# Nanobody substitutions against GDSL esterase/lipase EXL1

The target is GDSL esterase/lipase EXL1 from the PACMAD clade, possibly one domain of it.

Target sequence: MPPVGCVPSQRTLGGGLATRACEPKRNEVALLYNARAQELIAAFNNNNSDVLVVFLDIYSILDDLMERGEEYGFSETTRGCCGTGTIEVTGLCDSRFVSVCDDVSQHVFFDSYHPTERAYRIIVNDIFLNYGHVLFS

Starting nanobody, numbered sequentially along the chain: EVQLVESGGGLVQAGGSLRLSCAASGFTVSRYKMYWYRQAPGKQRVVVASIRRNGVTYQSNSVKGRFTISRDNAKNTVYLQMNSLKPEDTAVYYCARPNPRSPEIDIHWGQGTQVTVSS

Predicted starting complex, target first:
């Protein structure tokens, strides 16, 4: 699971409109889920030598995009491109009705929940560097 | 100029241990995701382990439990501790630093260090 407490809508519930701190309970759940999933995958792989299940660590890469966004070329990491960037969802993101930022590629998130295309590309490339040889060998 | 220099390779008997070093210059290792790759004769270069900026590590399934990636920020150096070595671990081992903005096409590689595991 990604750091779901750190998406822009959850930051609105957590730290609010100014501080943008993550919502801590959702991140606690995500971390617990990831720890349990890794245990189950390890046990499954130990007992099933003809099948390999891989745990994809999307939590770490999305967390790094938000924490160190400028090193990836992002200028906005806690607010979406659509509207205020704090509560809007894709269904409401029509340029006829809400403002859209000037440069979507400078945002990690397009709306209050979904990463931008550029952010998704970086996430996919990180996964590919770690796991691509296993998934496509 | 970014440089990565691997060392610590050599000949070792199966079941033995070896520690590889990757000395970095021109950048700070703790600010990048760092990788160890290996290339066996006639095979593609494949990932062995990685360490993220926050210290979270990954090891490929073929080496999990046997190899450990780490770093020493004071020495600007990345390590690969290799235990319980097998003949199939024989390869040239490379240290690598992908560019965060374009990690799929802009990767800095070291020259590699040979590891040979005899049966």
């Amino acid at each position: 699971m990604p750091p779901v407490g750190c998406v822009p809508s959850q930051r609105t519930l957590g730290g609010g409109l100014a501080t943008r701190a993550c919502e801590p309970k959702r991140n606690e759940v995500a971390l617990l889920y990831n720890a349990r999933a890794q245990e189950l995958i390890a046990a499954f792989n130990n007992n099933n030598s003809d099948v390999l299940v891989v745990f994809l660590d999307i939590y770490s890469i999305l967390d790094d995009l938000m924490e160190r966004g400028e090193e990836y070329g992002f200028s906005e990491t806690t607010r979406g491109c659509c509207g205020t960037g704090t509560i809007e969802v894709t269904g409401l993101c029509d340029s006829r009705f809400v403002s859209v930022c000037d440069d979507v590629s400078q945002h990690v998130f397009f709306d209050s929940y979904h990463p931008t295309e550029r952010a998704y590309r970086i996430i996919v490339n990180d996964i590919f560097l770690n796991y691509g040889h296993v998934l496509f060998s | 100029e970014v440089q990565l220099v691997e060392s610590g390779g050599g000949l070792v008997q199966a079941g033995g241990s070896l520690r590889l070093s990757c000395a970095a210059s021109g950048f700070t290792v703790s600010r990048y995701k760092m990788y160890w790759y290996r290339q066996a004769p006639g095979k593609q270069r494949v990932v062995v382990a990685s360490i993220r900026r926050n210290g979270v590590t990954y090891q490929s399934n073929s080496v999990k439990g046997r190899f450990t990636i780490s770093r020493d920020n004071a020495k600007n150096t990345v390590y690969l501790q290799m235990n319980s070595l097998k003949p199939e671990d024989t390869a040239v081992y490379y240290c690598a630093r992908p560019n965060p903005r374009s990690p799929e096409i802009d990767i800095h590689w070291g020259q590699g260090t040979q590891v040979t595991v005899s049966s």

All structures and binding outcomes here come from computation, and none has been measured.

## CDR2 and CDR3

Step 1. What does Y58W do in the binder's CDR2?

Result: Predicted affinity increases, and the substitution is kept. Tyr58 rests against target Asn130 and Tyr131 and hydrogen-bonds to the Asn130 backbone. Trp58 keeps that packing but bonds to Tyr131 instead. Its larger ring probably covers this patch better.

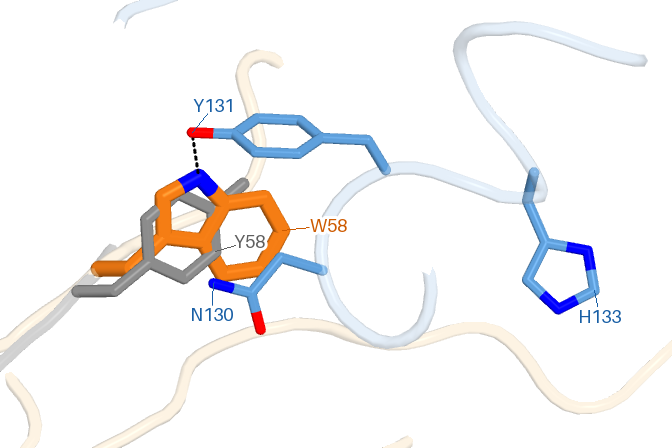
Y58W near target Asn130, Tyr131 and His133, with the old side chain gray, the new one orange and target residues blue. Dashes in these pictures mark polar contacts in a single prediction; the text counts only contacts that most of the models share.

Step 2. What follows from adding R53N in CDR2 and P103L in CDR3?

Result: The predicted effect is strongly positive, and both are carried forward. Arg53 forms salt bridges with target Asp64 and Glu71 but sits near the positive Arg68. Neutral Asn53 hydrogen-bonds to Asp64 without that repulsion. Pro103 touches target Asn125, whereas Leu103 lies against Arg118 and Arg121 and bonds to Asn125 through its backbone. Either substitution, or both, could supply the gain.

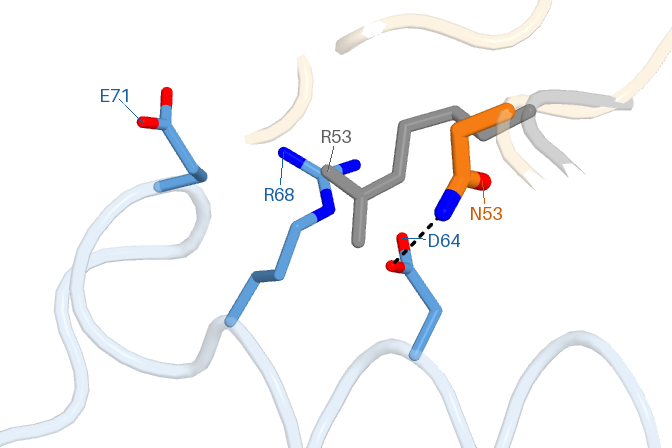
R53N beside target Asp64, Arg68 and Glu71.

Step 3. How does R101V in CDR3 compare with the best design so far?

Result: It is expected to hurt badly and is dropped. Arg101 hydrogen-bonds to the backbone of target Glu70 and leans on Tyr72. Valine lacks that reach and a side-chain donor, but this explanation is tentative because the variant cannot be placed reliably on the target.

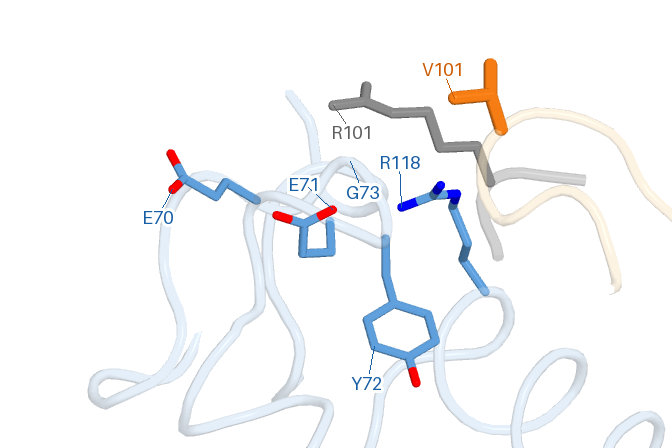
R101V laid onto the earlier design's pose, near target Glu70, Glu71 and Tyr72.

## Around target Asp126 and Asn130

Step 4. What is the effect of S50P in CDR2?

Result: Predicted affinity decreases, so Ser50 stays. Serine only grazes target Asn130, and proline makes no lasting contact. However, binder Val47 loses its packing with target Asn130, Arg52 its salt bridge to Asp57, and Trp58 its bond to Tyr131. Proline may distort the strand that positions these neighbours.

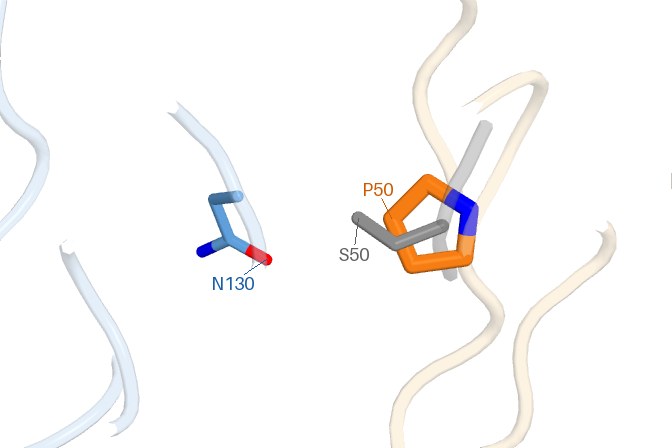
S50P next to target Asn130.

Step 5. How does the binder fare with K33A in CDR1?

Result: This is predicted to be severely damaging and is discarded. Lys33 makes a salt bridge with target Asp126 and a hydrogen bond with Asn130. Alanine holds no steady contact, suggesting that the long, positive side chain is an anchor.

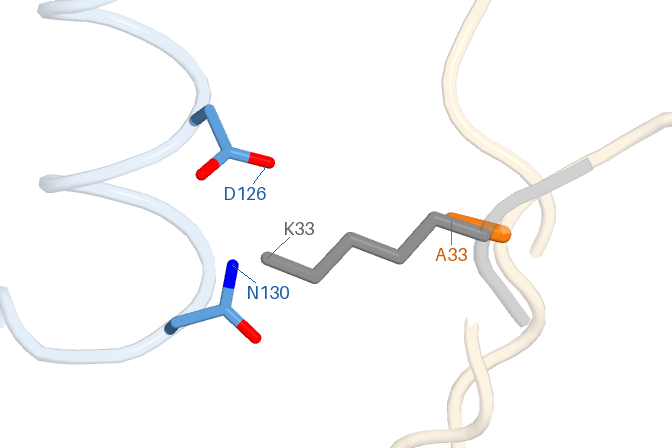
K33A with target Asp126 and Asn130.

Step 6. What happens with R52T in CDR2?

Result: Predicted affinity decreases sharply, and Arg52 is retained. Arginine pairs with target Asp57 and Asp126 and touches Ser60. The variant has no dependable modelled pose, but short, neutral threonine presumably cannot span those acids.

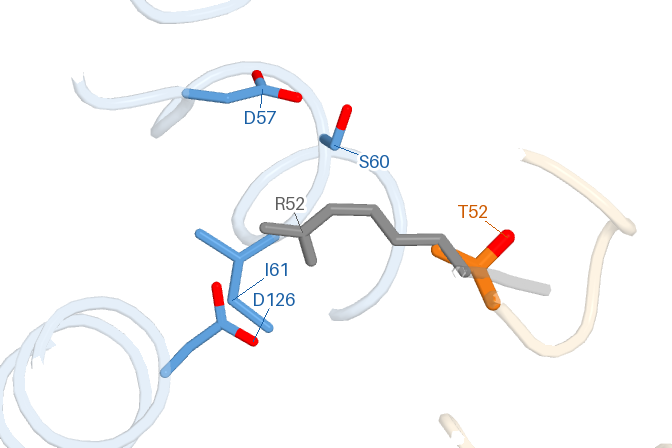
R52T among target Asp57, Ser60, Ile61 and Asp126.

Step 7. What about K33N in CDR1 together with E104T in CDR3?

Result: The pair is expected to hurt, and neither is kept. Asn33 only brushes target Asp64, Tyr72 and Asp126, giving up lysine's salt bridge and hydrogen bond. Binder position 104 hardly meets target Asn125 before or after. Losing lysine is the likelier cause, given step 5, although E104T is not tested alone.

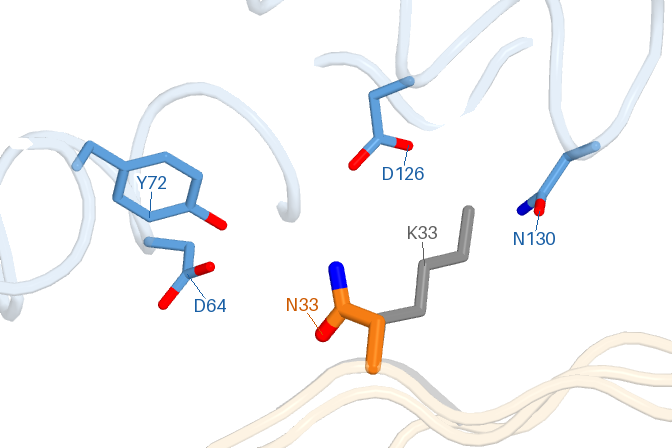
K33N near target Asp64, Tyr72, Asp126 and Asn130.

## The target surface from Asp64 to Tyr72

Step 8. How do R31G in CDR1 and R101H in CDR3 act together?

Result: Their predicted effect is strongly negative, so both arginines stay. Arg31 has a salt bridge to target Glu71 and a backbone hydrogen bond to Arg68, and Gly31 keeps neither. His101 still touches target Tyr72, but bonds to the backbone of Glu71 instead of Glu70. Binder Asn53 also loses its bond to target Asp64. The missing salt bridge may matter, but the substitutions' effects cannot be separated.

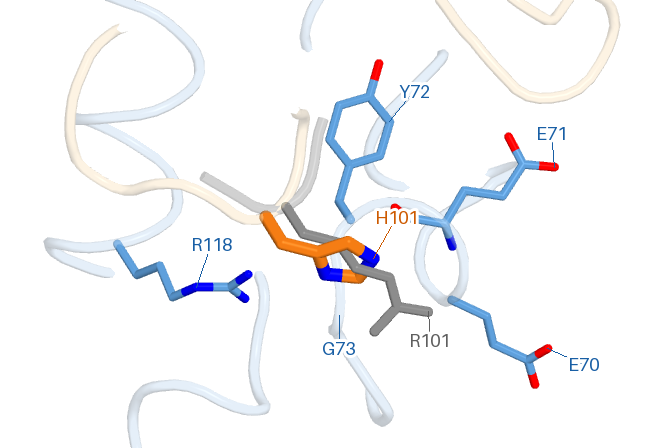
R101H beside target Glu70, Glu71 and Tyr72.

Step 9. What does N53K do in CDR2?

Result: It is expected to hurt greatly and is set aside. Asn53 hydrogen-bonds to target Asp64 and rests on Arg68. No trustworthy pose emerges with lysine, though repulsion from Arg68 is a plausible reason and would agree with step 2.

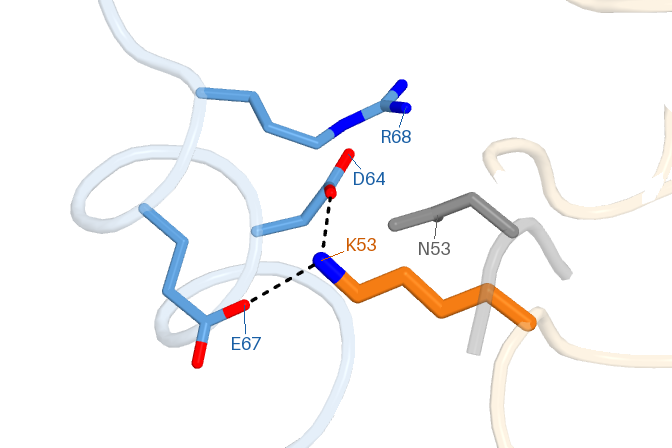
N53K near target Asp64, Glu67 and Arg68.

Step 10. And N53W at the same position?

Result: Tryptophan is predicted to be tolerated, with no clear gain, so Asn53 remains. Trp53 preserves the hydrogen bond to target Asp64 and lies across Asp64, Glu67 and Arg68. Losses elsewhere, including binder Arg31's backbone bond to Arg68, may offset the extra packing. Charge seems to matter more than size here.

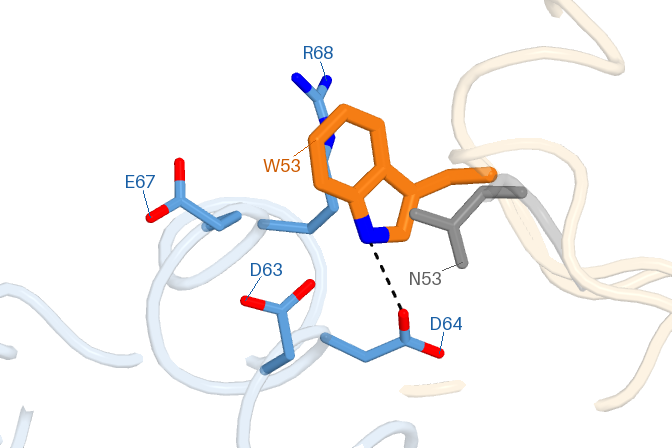
N53W with target Asp63, Asp64, Glu67 and Arg68.

## The CDR3 loop

Step 11. How does P100L compare with the best design so far?

Result: It is predicted to be advantageous and is carried forward. Leu100, like proline, sits against target Glu71 and Tyr72. Binder Ser50 gains a hydrogen bond to target Asn130, and Arg52 one to the Asp57 backbone, while binder Tyr35 loses contact with Asn130. Leucine may fit more closely or relax the loop, but the contacts give no clear explanation.

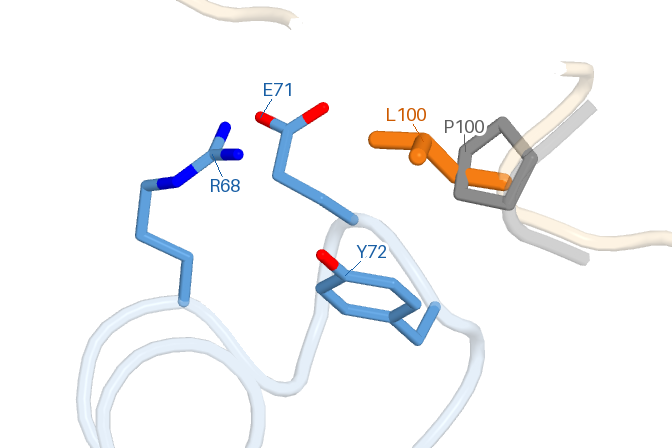
P100L near target Arg68, Glu71 and Tyr72.

Step 12. What follows from S102V?

Result: The predicted effect is negative, and Ser102 stays. Neither residue touches the target consistently, so direct contacts do not explain the outcome. Branched, nonpolar valine may suit the loop's shape or exposure less well.

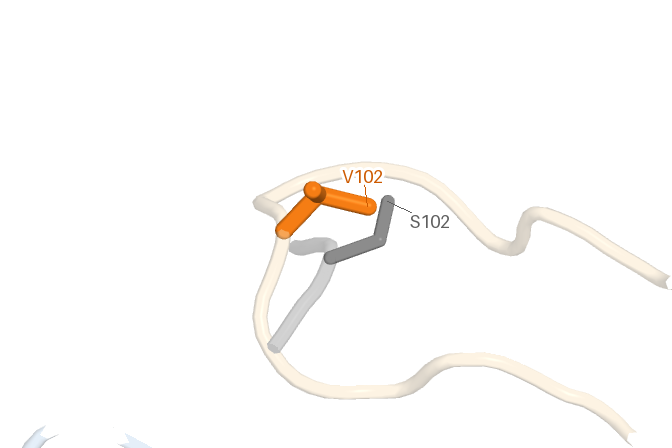
S102V, with no target residue close enough to draw.

Step 13. What does L100I do?

Result: Predicted affinity is about unchanged, and Leu100 is retained. Isoleucine meets the same target residues, Glu71 and Tyr72, suggesting that this surface accepts either branching pattern in a hydrophobic side chain of this size.

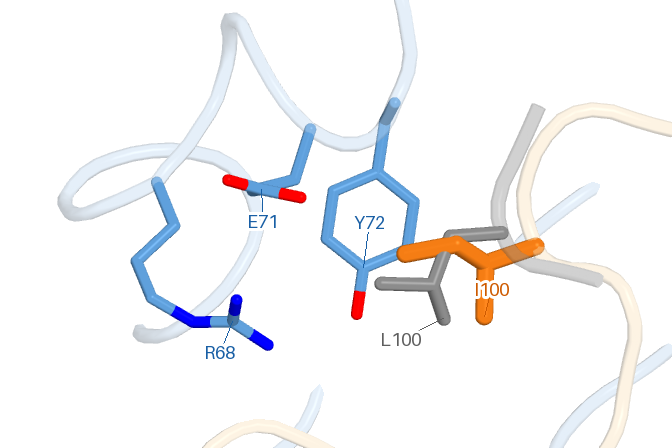
L100I beside target Arg68, Glu71 and Tyr72.

## CDR1 and CDR2

Step 14. What happens when K33F and R52W are combined?

Result: Predicted affinity decreases steeply, and both are rejected. The salt bridges from these positions to target Asp57 and Asp126 disappear, and the binder shifts. Phe33 now meets target Asn130 and Tyr131, while Trp52 meets Val54, Tyr131 and Val134. Binder Arg31 also loses its salt bridge to target Glu71. Aromatic packing appears to be a poor replacement for charge pairing here.

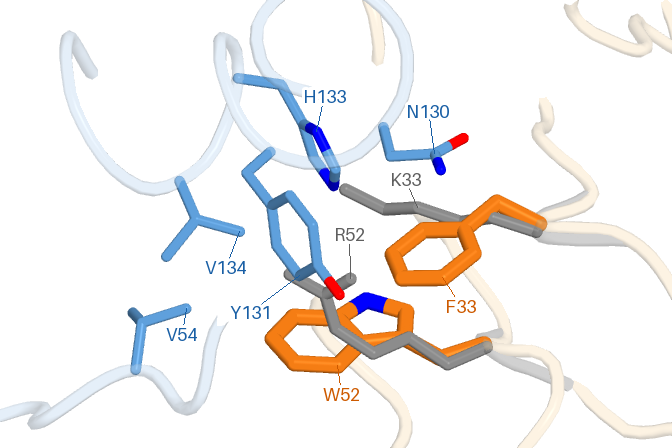
R52W and K33F, with the old binder laid onto the new pose, near target Val54, Asn130, Tyr131 and Val134.

Step 15. How does K33D fare?

Result: It is predicted to be highly damaging, so Lys33 stays. Aspartate puts a negative charge beside target Asp126, probably turning attraction into repulsion, and lacks lysine's bond to Asn130. Every replacement tried at binder position 33 removes the positive charge, and every design carrying one fares worse.

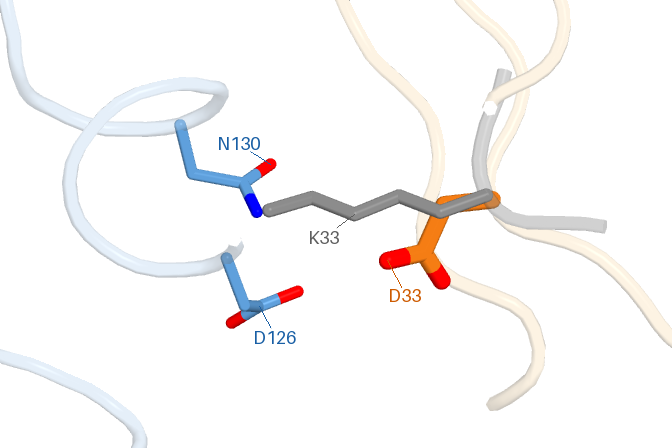
K33D next to target Asp126 and Asn130.

Step 16. What is the effect of N53R with W58L?

Result: The pair is expected to hurt greatly and is not adopted. Arg53 trades asparagine's hydrogen bond for salt bridges with target Asp64 and Glu67, but brings positive charge back beside Arg68. Leu58 only skims target Tyr131, losing tryptophan's packing and hydrogen bond. Both may contribute, and the added salt bridges evidently do not guarantee a predicted gain.

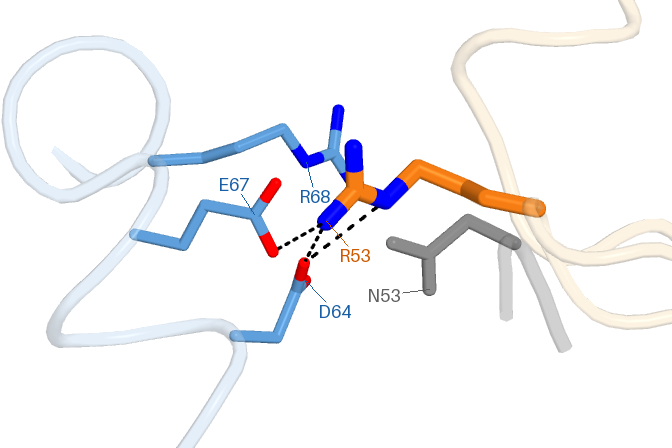
N53R among target Asp64, Glu67 and Arg68.

Step 17. What does W58N do on its own?

Result: Predicted affinity decreases, and Trp58 remains. Asn58 still hydrogen-bonds to target Tyr131 but no longer packs against Asn130 and Tyr131. This suggests that the broad ring supplies much of tryptophan's value.

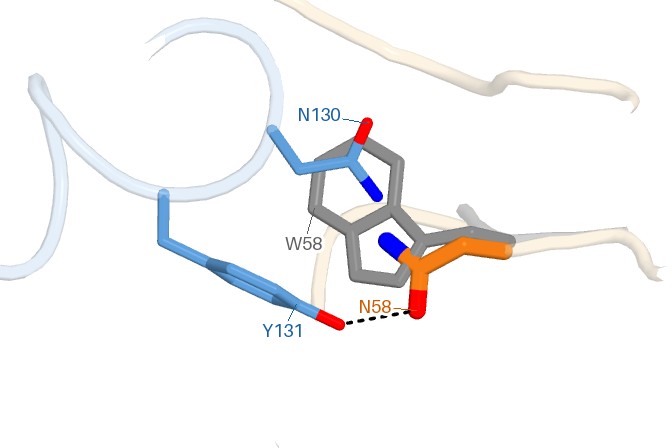
W58N beside target Asn130 and Tyr131.

## The whole interface

The best design overall carries R53N, W58 from the Y58W substitution, P100L and P103L. Its predicted binding is far better than that of the start, and its interface is modelled with moderate confidence.

Final sequence: EVQLVESGGGLVQAGGSLRLSCAASGFTVSRYKMYWYRQAPGKQRVVVASIRNNGVTWQSNSVKGRFTISRDNAKNTVYLQMNSLKPEDTAVYYCARPNLRSLEIDIHWGQGTQVTVSS

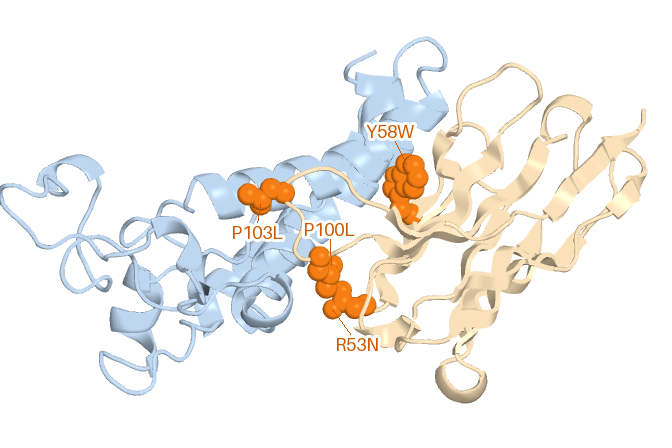
The final complex, with the target pale blue, the binder pale orange and side chains that differ from the start as orange spheres.

The predictions favor long, positive side chains facing the target's Asp57 and Asp126: binder Lys33 pairs with Asp126, and Arg52 with both. They also favor keeping binder Arg101, which reaches the target's Glu70 backbone. Binder Arg31 against target Glu71 seems worth preserving, although it is never changed alone.

Around these anchors, the predictions favor a large aromatic at binder position 58 against target Asn130 and Tyr131, and leucine or isoleucine at 100 against Glu71 and Tyr72. Position 53 suits a neutral hydrogen-bond donor to target Asp64, whether asparagine or tryptophan. Binder Leu103 fits against target Arg118, Arg121 and Ile122, though its own contribution is not isolated.

They argue against positive charge at binder position 53 beside target Arg68, loss of positive charge at 33 or 52, smaller nonaromatic residues at 58, proline at 50, and valine at 101 or 102.